# Fitting a minibinder to 8-oxo-dGTP diphosphatase

The target is an actinomycete 8-oxo-dGTP diphosphatase, a type of enzyme that breaks down oxidized nucleotides. The site is a patch of loops and strands with a few helical residues.

Target sequence, possibly a single domain: MTDVLPAGQGGPLIVAAALVREGAFFAARRTYPPTLAGLWEFPGGKCEPGEDAHTALRRECREELGVEIAVHDEVRPGPDAGPGAASGAGSAERADGPQGAAGDWAGWTLANGLRMRVFRASLLTGEPRLTDAHDDGAWLPLDPAALEVPWIPADVPIVERLLALWARQTARGPGR

Starting binder, 77 residues: MSKAERLIKELEEHEEIARKAKAGEISKEEAKEEVKKFLEDFNAKHIQNANKAVLRAFFRLHNLYVAIFEPGNSDYY

Co-folded model of the target and the binder:
Amino acid sequence: MTDVLPAGQGGPLIVAAALVREGAFFAARRTYPPTLAGLWEFPGGKCEPGEDAHTALRRECREELGVEIAVHDEVRPGPDAGPGAASGAGSAERADGPQGAAGDWAGWTLANGLRMRVFRASLLTGEPRLTDAHDDGAWLPLDPAALEVPWIPADVPIVERLLALWARQTARGPGR
Amino acid sequence: MSKAERLIKELEEHEEIARKAKAGEISKEEAKEEVKKFLEDFNAKHIQNANKAVLRAFFRLHNLYVAIFEPGNSDYY
């Protein structure tokens, strides 16, 4: 039960994009390993040594999807998130954590002991194209129907958070 | 028992195999291979049509497998 690597130790940071367009976000269906084939995820990959998260994410989107992206806000657990999510600084109820406090948060916890940071992003150029890592891709609606595909389980709370952020944004208007 | 209940029971049986291997009660190498093959076969046969309860049980076993046998492996998250 407790052989999971400690959070933030061992191995590279994983980055992934919540690529948003016109009330939808892009998700891709994995082809590997066979235990995860057919499951959906946010596209992304490993940071290289010395590479900051945004640079890694732009590189991964170029390599994996053939697109250039603008990187926006990070998707993190909300102030009311349960104890199962990796908590970061930046509670929204009061003086929400600045980007420096966000830098202390190590990312969403993965079963392999690695951490994953997910950022909202938008397309600058190109249209997502499948690579050999994925055999399907779709623009899923930014609403609960997006959860009807079989997601990689680590991504489910992230999808839920993305949906909550979108709903909050649309209730207040586009200004965030 | 229903198909879903049978599938969940099979998944739970393999959770026990993984836990025994972690505890040193059985060969870790043999348990890794058995649980991995079971997960691969299960995915191929059932995941696309699994109801939520079956999917949760599959992911519980998957997460246990990864934590015990694939730490630090970015392909298995």

Initially, the binder's helix 2 meets the target loop around T35, helix 3 lies across target L39, A111 and P153, and the tail reaches target R30, E41 and N112. Every structure and outcome here is computed, with nothing measured. Each variant is compared with the reference, the best design so far.

## K22→R, N43→D and S74→T

Problem: What follows from these modest swaps in helix 1, helix 2 and the tail?

Solution: Predicted binding is far weaker, and the reference stays. Binder N43 hydrogen-bonds to the backbone of target T35 and A37, binder S74 touches target K46, and binder K22 has no lasting contact. The variant cannot be placed reliably. Aspartate lacks asparagine's hydrogen-bond donor, which may matter, but no swap is isolated.

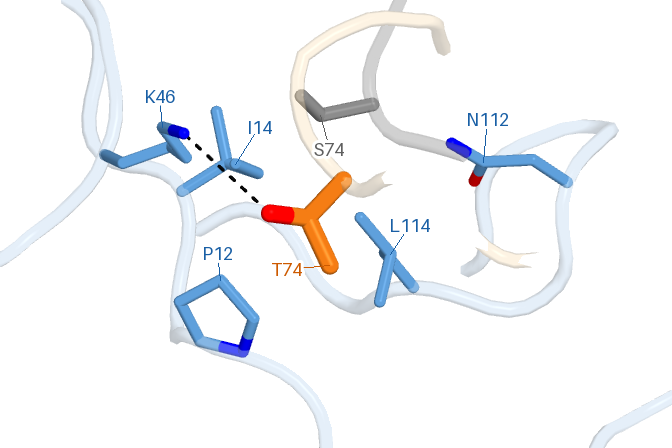
S74→T, with the old side chain gray, the new one orange, and target residues including K46 and N112 blue. Dashes in these pictures mark polar contacts in a single prediction; the description keeps to bonds found in a majority of the models.

## F59→M

Problem: How does methionine compare with phenylalanine on helix 3?

Solution: Predicted binding is about the same, so F59 remains. Its ring rests against target L39 and P153, while methionine keeps only P153. The ring's extra contact appears dispensable.

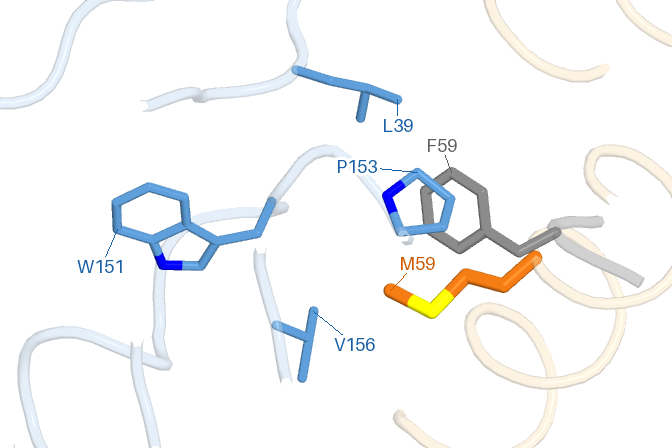
F59→M beside target L39, W151 and P153.

## E40→L

Problem: What does replacing an acid with leucine do on helix 2?

Solution: It makes predicted binding far weaker, and E40 is retained. Both side chains lie against target P34 and T35, but binder N43 stops packing against T35. That small change hardly explains the drop, so the lost charge may matter.

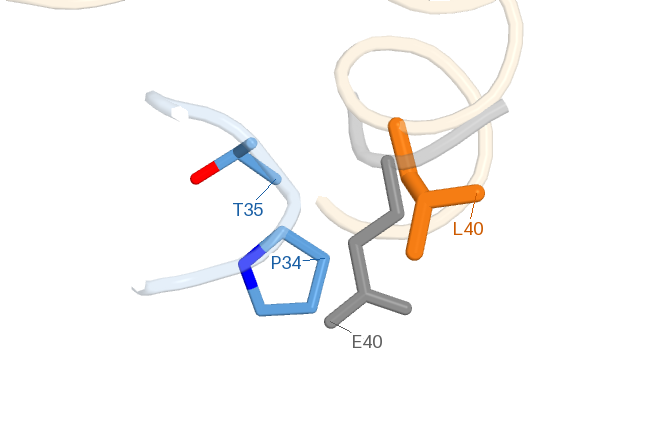
E40→L beside target P34 and T35.

## K36→V, N43→L and E70→Q

Problem: How do two hydrophobic swaps on helix 2 fare alongside an amide in the tail?

Solution: The variant is set aside, with much weaker predicted binding. In the reference, binder K36 and E70 only graze target T35 and N112, respectively. Leucine cannot make the side-chain hydrogen bonds of binder N43, and glutamine removes a charge. Either could contribute, but there is no dependable structure to inspect.

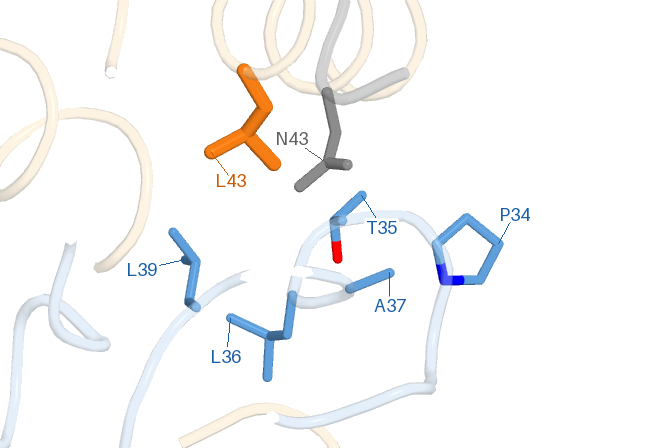
N43→L near target T35, L36 and A37.

## V66→L

Problem: Does a larger hydrophobic side chain on helix 3 change anything?

Solution: Predicted binding holds roughly level, and V66 stays. Both residues touch target A111 and N112. Elsewhere, gains and losses may cancel: for example, binder H62 gains a hydrogen bond to target T35, while binder Y77 loses one to target E41.

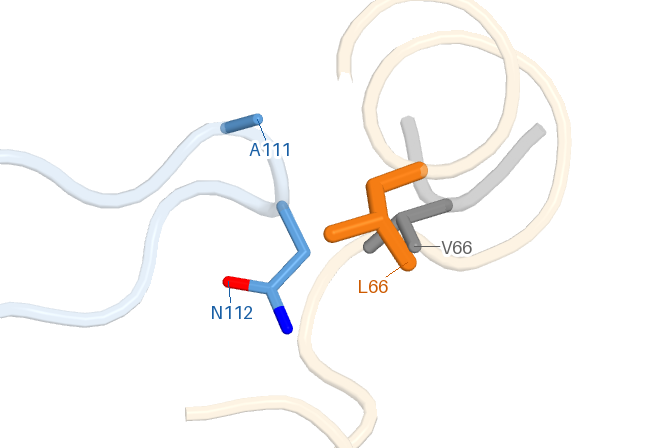
V66→L beside target A111 and N112.

## Y77→H

Problem: What happens when histidine ends the chain?

Solution: There is little change in predicted binding, so Y77 remains. Tyrosine hydrogen-bonds to target E41 and nestles against L110, I152 and A154. Histidine keeps the L110 contact and forms a backbone hydrogen bond with target A111, suggesting that the tail can settle in different ways.

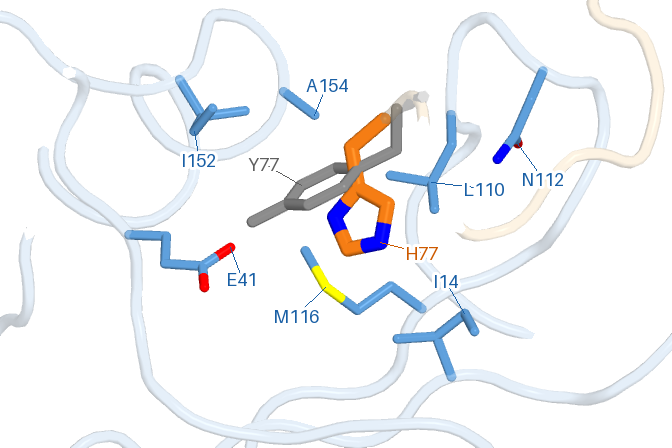
Y77→H among target E41, L110, I152 and A154.

## E40→D, P71→V and Y77→A

Problem: What comes of shortening an acid on helix 2 while replacing a proline and a tyrosine in the tail?

Solution: Far weaker predicted binding leaves the reference in place. No trustworthy arrangement emerges. Aspartate may fall short of target P34 and T35, valine frees a backbone that proline restrains near target N112, and alanine lacks the ring that meets target L110. Their effects cannot be separated.

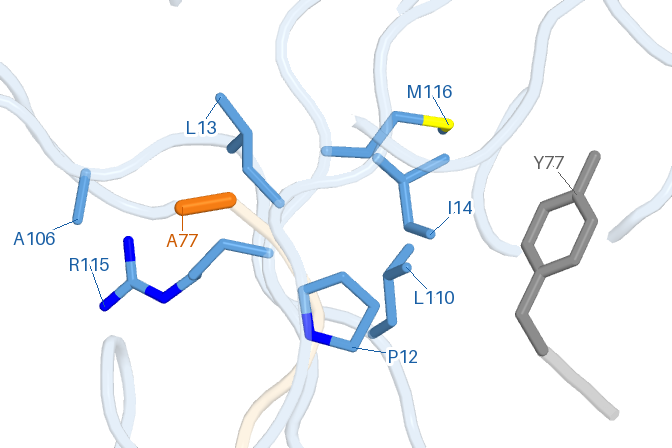
Y77→A, overlaid on the reference's pose, near target I14, L110 and M116.

## N63→D

Problem: How does turning an amide into an acid play out on helix 3?

Solution: Predicted binding is stronger, and this variant becomes the reference. Both residues touch target A111, so contacts do not explain the gain. Since their shapes are similar, the added negative charge is a plausible cause.

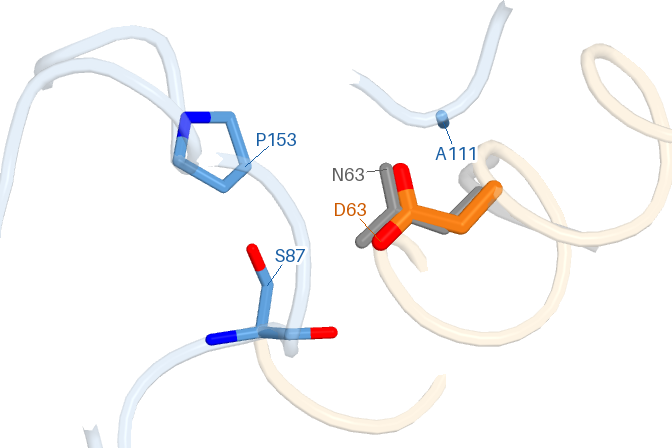
N63→D with target S87, A111 and P153.

## N43→T, F59→N and D75→E

Problem: What is the effect of threonine on helix 2, asparagine on helix 3 and a longer acid in the tail?

Solution: Together they give stronger predicted binding, and all carry forward. Binder T43 hydrogen-bonds to the target backbone at P34 instead of T35 and A37. Binder N59 keeps target P153 but gives up target L39, which binder F58 now touches. Binder E75 preserves the contacts with target R30 and Y32.

Binder Q48 and H62 also gain hydrogen bonds to target R29 and T35, respectively, while binder Y77 loses its bond to target E41 and some packing. The binder may be reseating itself, though no single swap can take the credit.

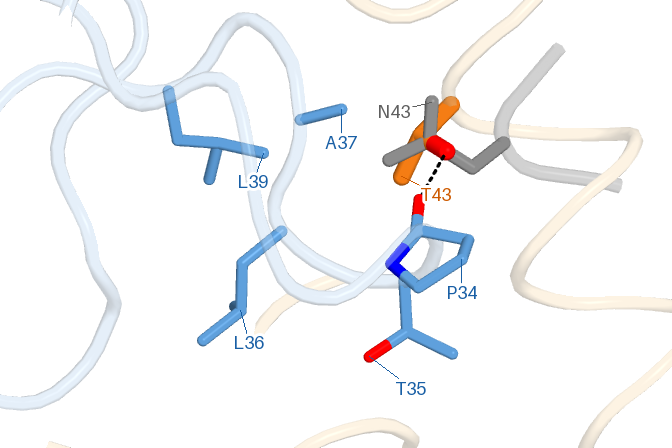
N43→T beside target P34, T35 and A37.

## T43→Q, I47→M and H62→Q

Problem: What if helices 2 and 3 each receive a glutamine, and the loop between them a methionine?

Solution: Predicted binding becomes much weaker, and the reference stands. The swaps replace binder T43, bonded to target P34; binder I47, resting on target L39; and binder H62, bonded to target T35. The variant's placement is uncertain, perhaps because neighboring supports change at once.

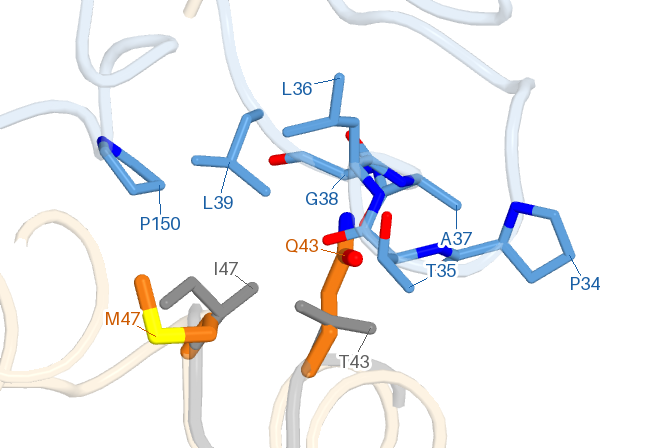
T43→Q and I47→M, overlaid on the reference's pose, near target P34, T35 and L39.

## Q48→F, E70→L and E75→Y

Problem: How does the binder respond to more hydrophobic residues in its loops?

Solution: Its predicted binding is far weaker, so none is kept. No convincing complex is modelled. Phenylalanine cannot reproduce the hydrogen bonds from binder Q48 to target R29 and G38, and acids disappear near target N112 and Y32. Any of these losses could contribute.

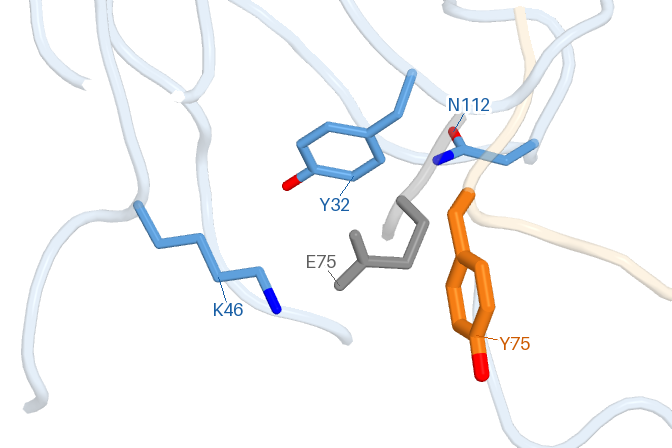
E75→Y with target Y32, K46 and N112.

## T43→I

Problem: What does exchanging one branched side chain for another do on helix 2?

Solution: Weaker predicted binding results, and T43 stays. Isoleucine still touches target T35 but has no hydroxyl to bond with the P34 backbone. Binder Q48 also loses its bond to target R29. New packing against target P150 and P153 apparently does not compensate.

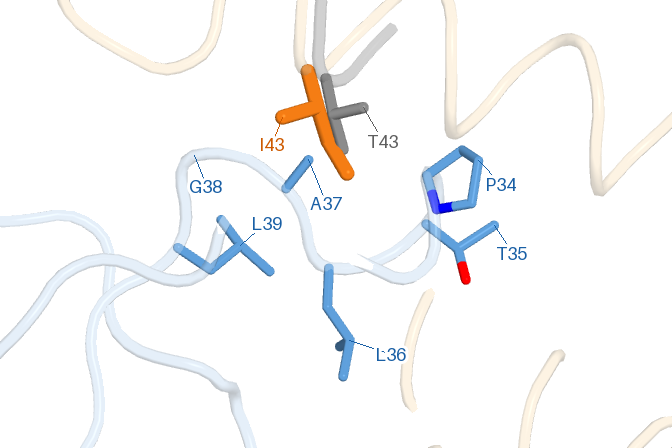
T43→I beside target P34, T35 and A37.

## E40→L alongside T43

Problem: With threonine now one helical turn away, how does leucine fare at position 40?

Solution: Again predicted binding is far weaker, and E40 remains. Leucine keeps the contacts with target P34 and T35, but binder T43 loses both, and binder L39 parts from T35. Glutamate may help hold the helix against this loop.

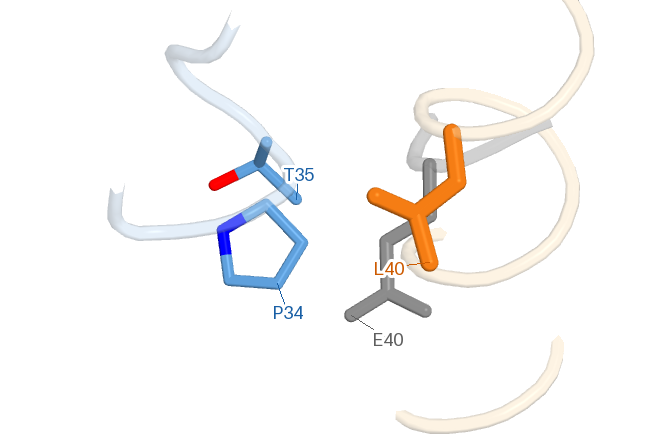
E40→L next to target P34 and T35.

## E70→K

Problem: What follows from reversing a charge in the tail?

Solution: Predicted binding is much weaker, leaving the reference unchanged. Binder E70 only brushes target N112, yet the lysine variant finds no reliable position. Direct contacts do not explain this. A longer-range charge effect would fit, since both earlier variants lacking this acid also fare poorly.

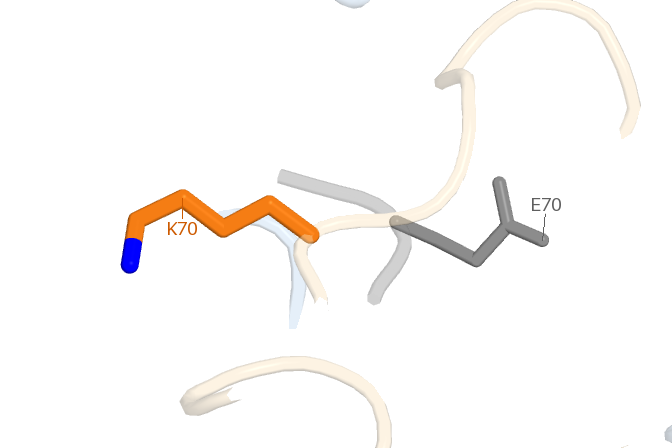
E70→K, with no target residue close enough to draw.

## A44→K, K52→L and R60→E

Problem: What happens when charges are redistributed along helices 2 and 3?

Solution: Predicted binding is stronger, and the swaps are adopted. None of the old residues contacts the target steadily, and among the new ones only L52 skims it, at L147. Binder D63 gains contact with target P153. In the tail, binder Y77 gains a hydrogen bond to the target A111 backbone, while binder Y76 loses one to target N112. The more negative net charge may help, but the cause is unresolved.

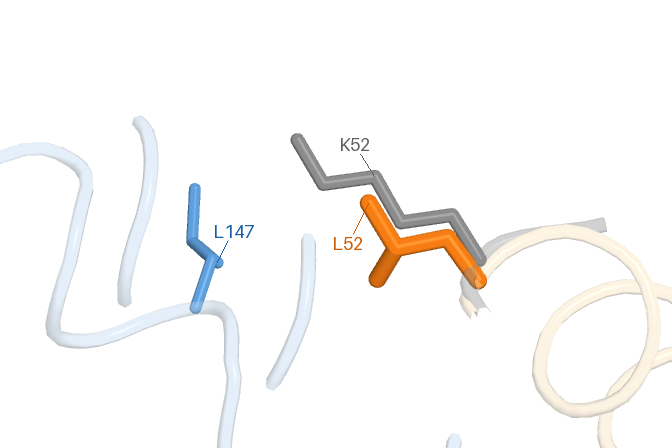
K52→L near target L147.

## The resulting design

This last variant is the best overall, with far stronger predicted binding than the start and a confidently modelled interface. It carries N43→T, A44→K, K52→L, F59→N, R60→E, N63→D and D75→E.

Final sequence: MSKAERLIKELEEHEEIARKAKAGEISKEEAKEEVKKFLEDFTKKHIQNANLAVLRAFNELHDLYVAIFEPGNSEYY

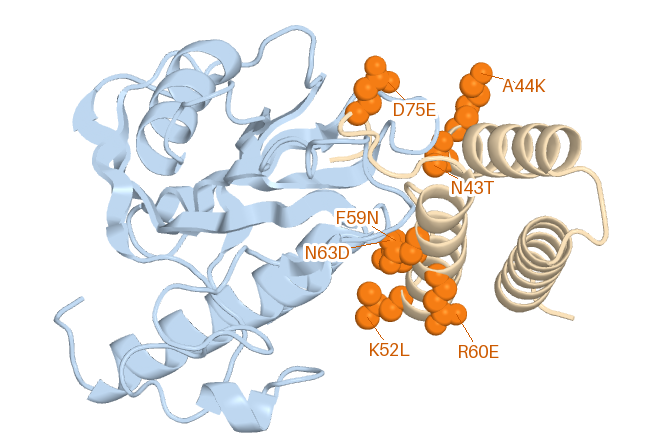
The final complex, with the target pale blue, the binder pale orange, and side chains that differ from the start as orange spheres.

## What this target wants

Against the target's P34–T35 loop, the predictions favor glutamate at binder position 40 and a small hydrogen-bond donor, such as threonine, at 43. They also favor acids at 63 and 70.

The modelled interface further rests on polar binder residues Q48 and H62, bonded to target R29 and T35, and on hydrophobic I47 and F58 against target L39, although none is tested alone. The tail adds backbone hydrogen bonds to target R30 and N112. There is some latitude elsewhere: binder position 59 needs no ring, 66 accepts valine or leucine, and 77 accepts tyrosine or histidine.

The predictions argue against hydrophobic replacements at binder positions 40 and 43, even when they preserve local packing, and against a positive charge at 70.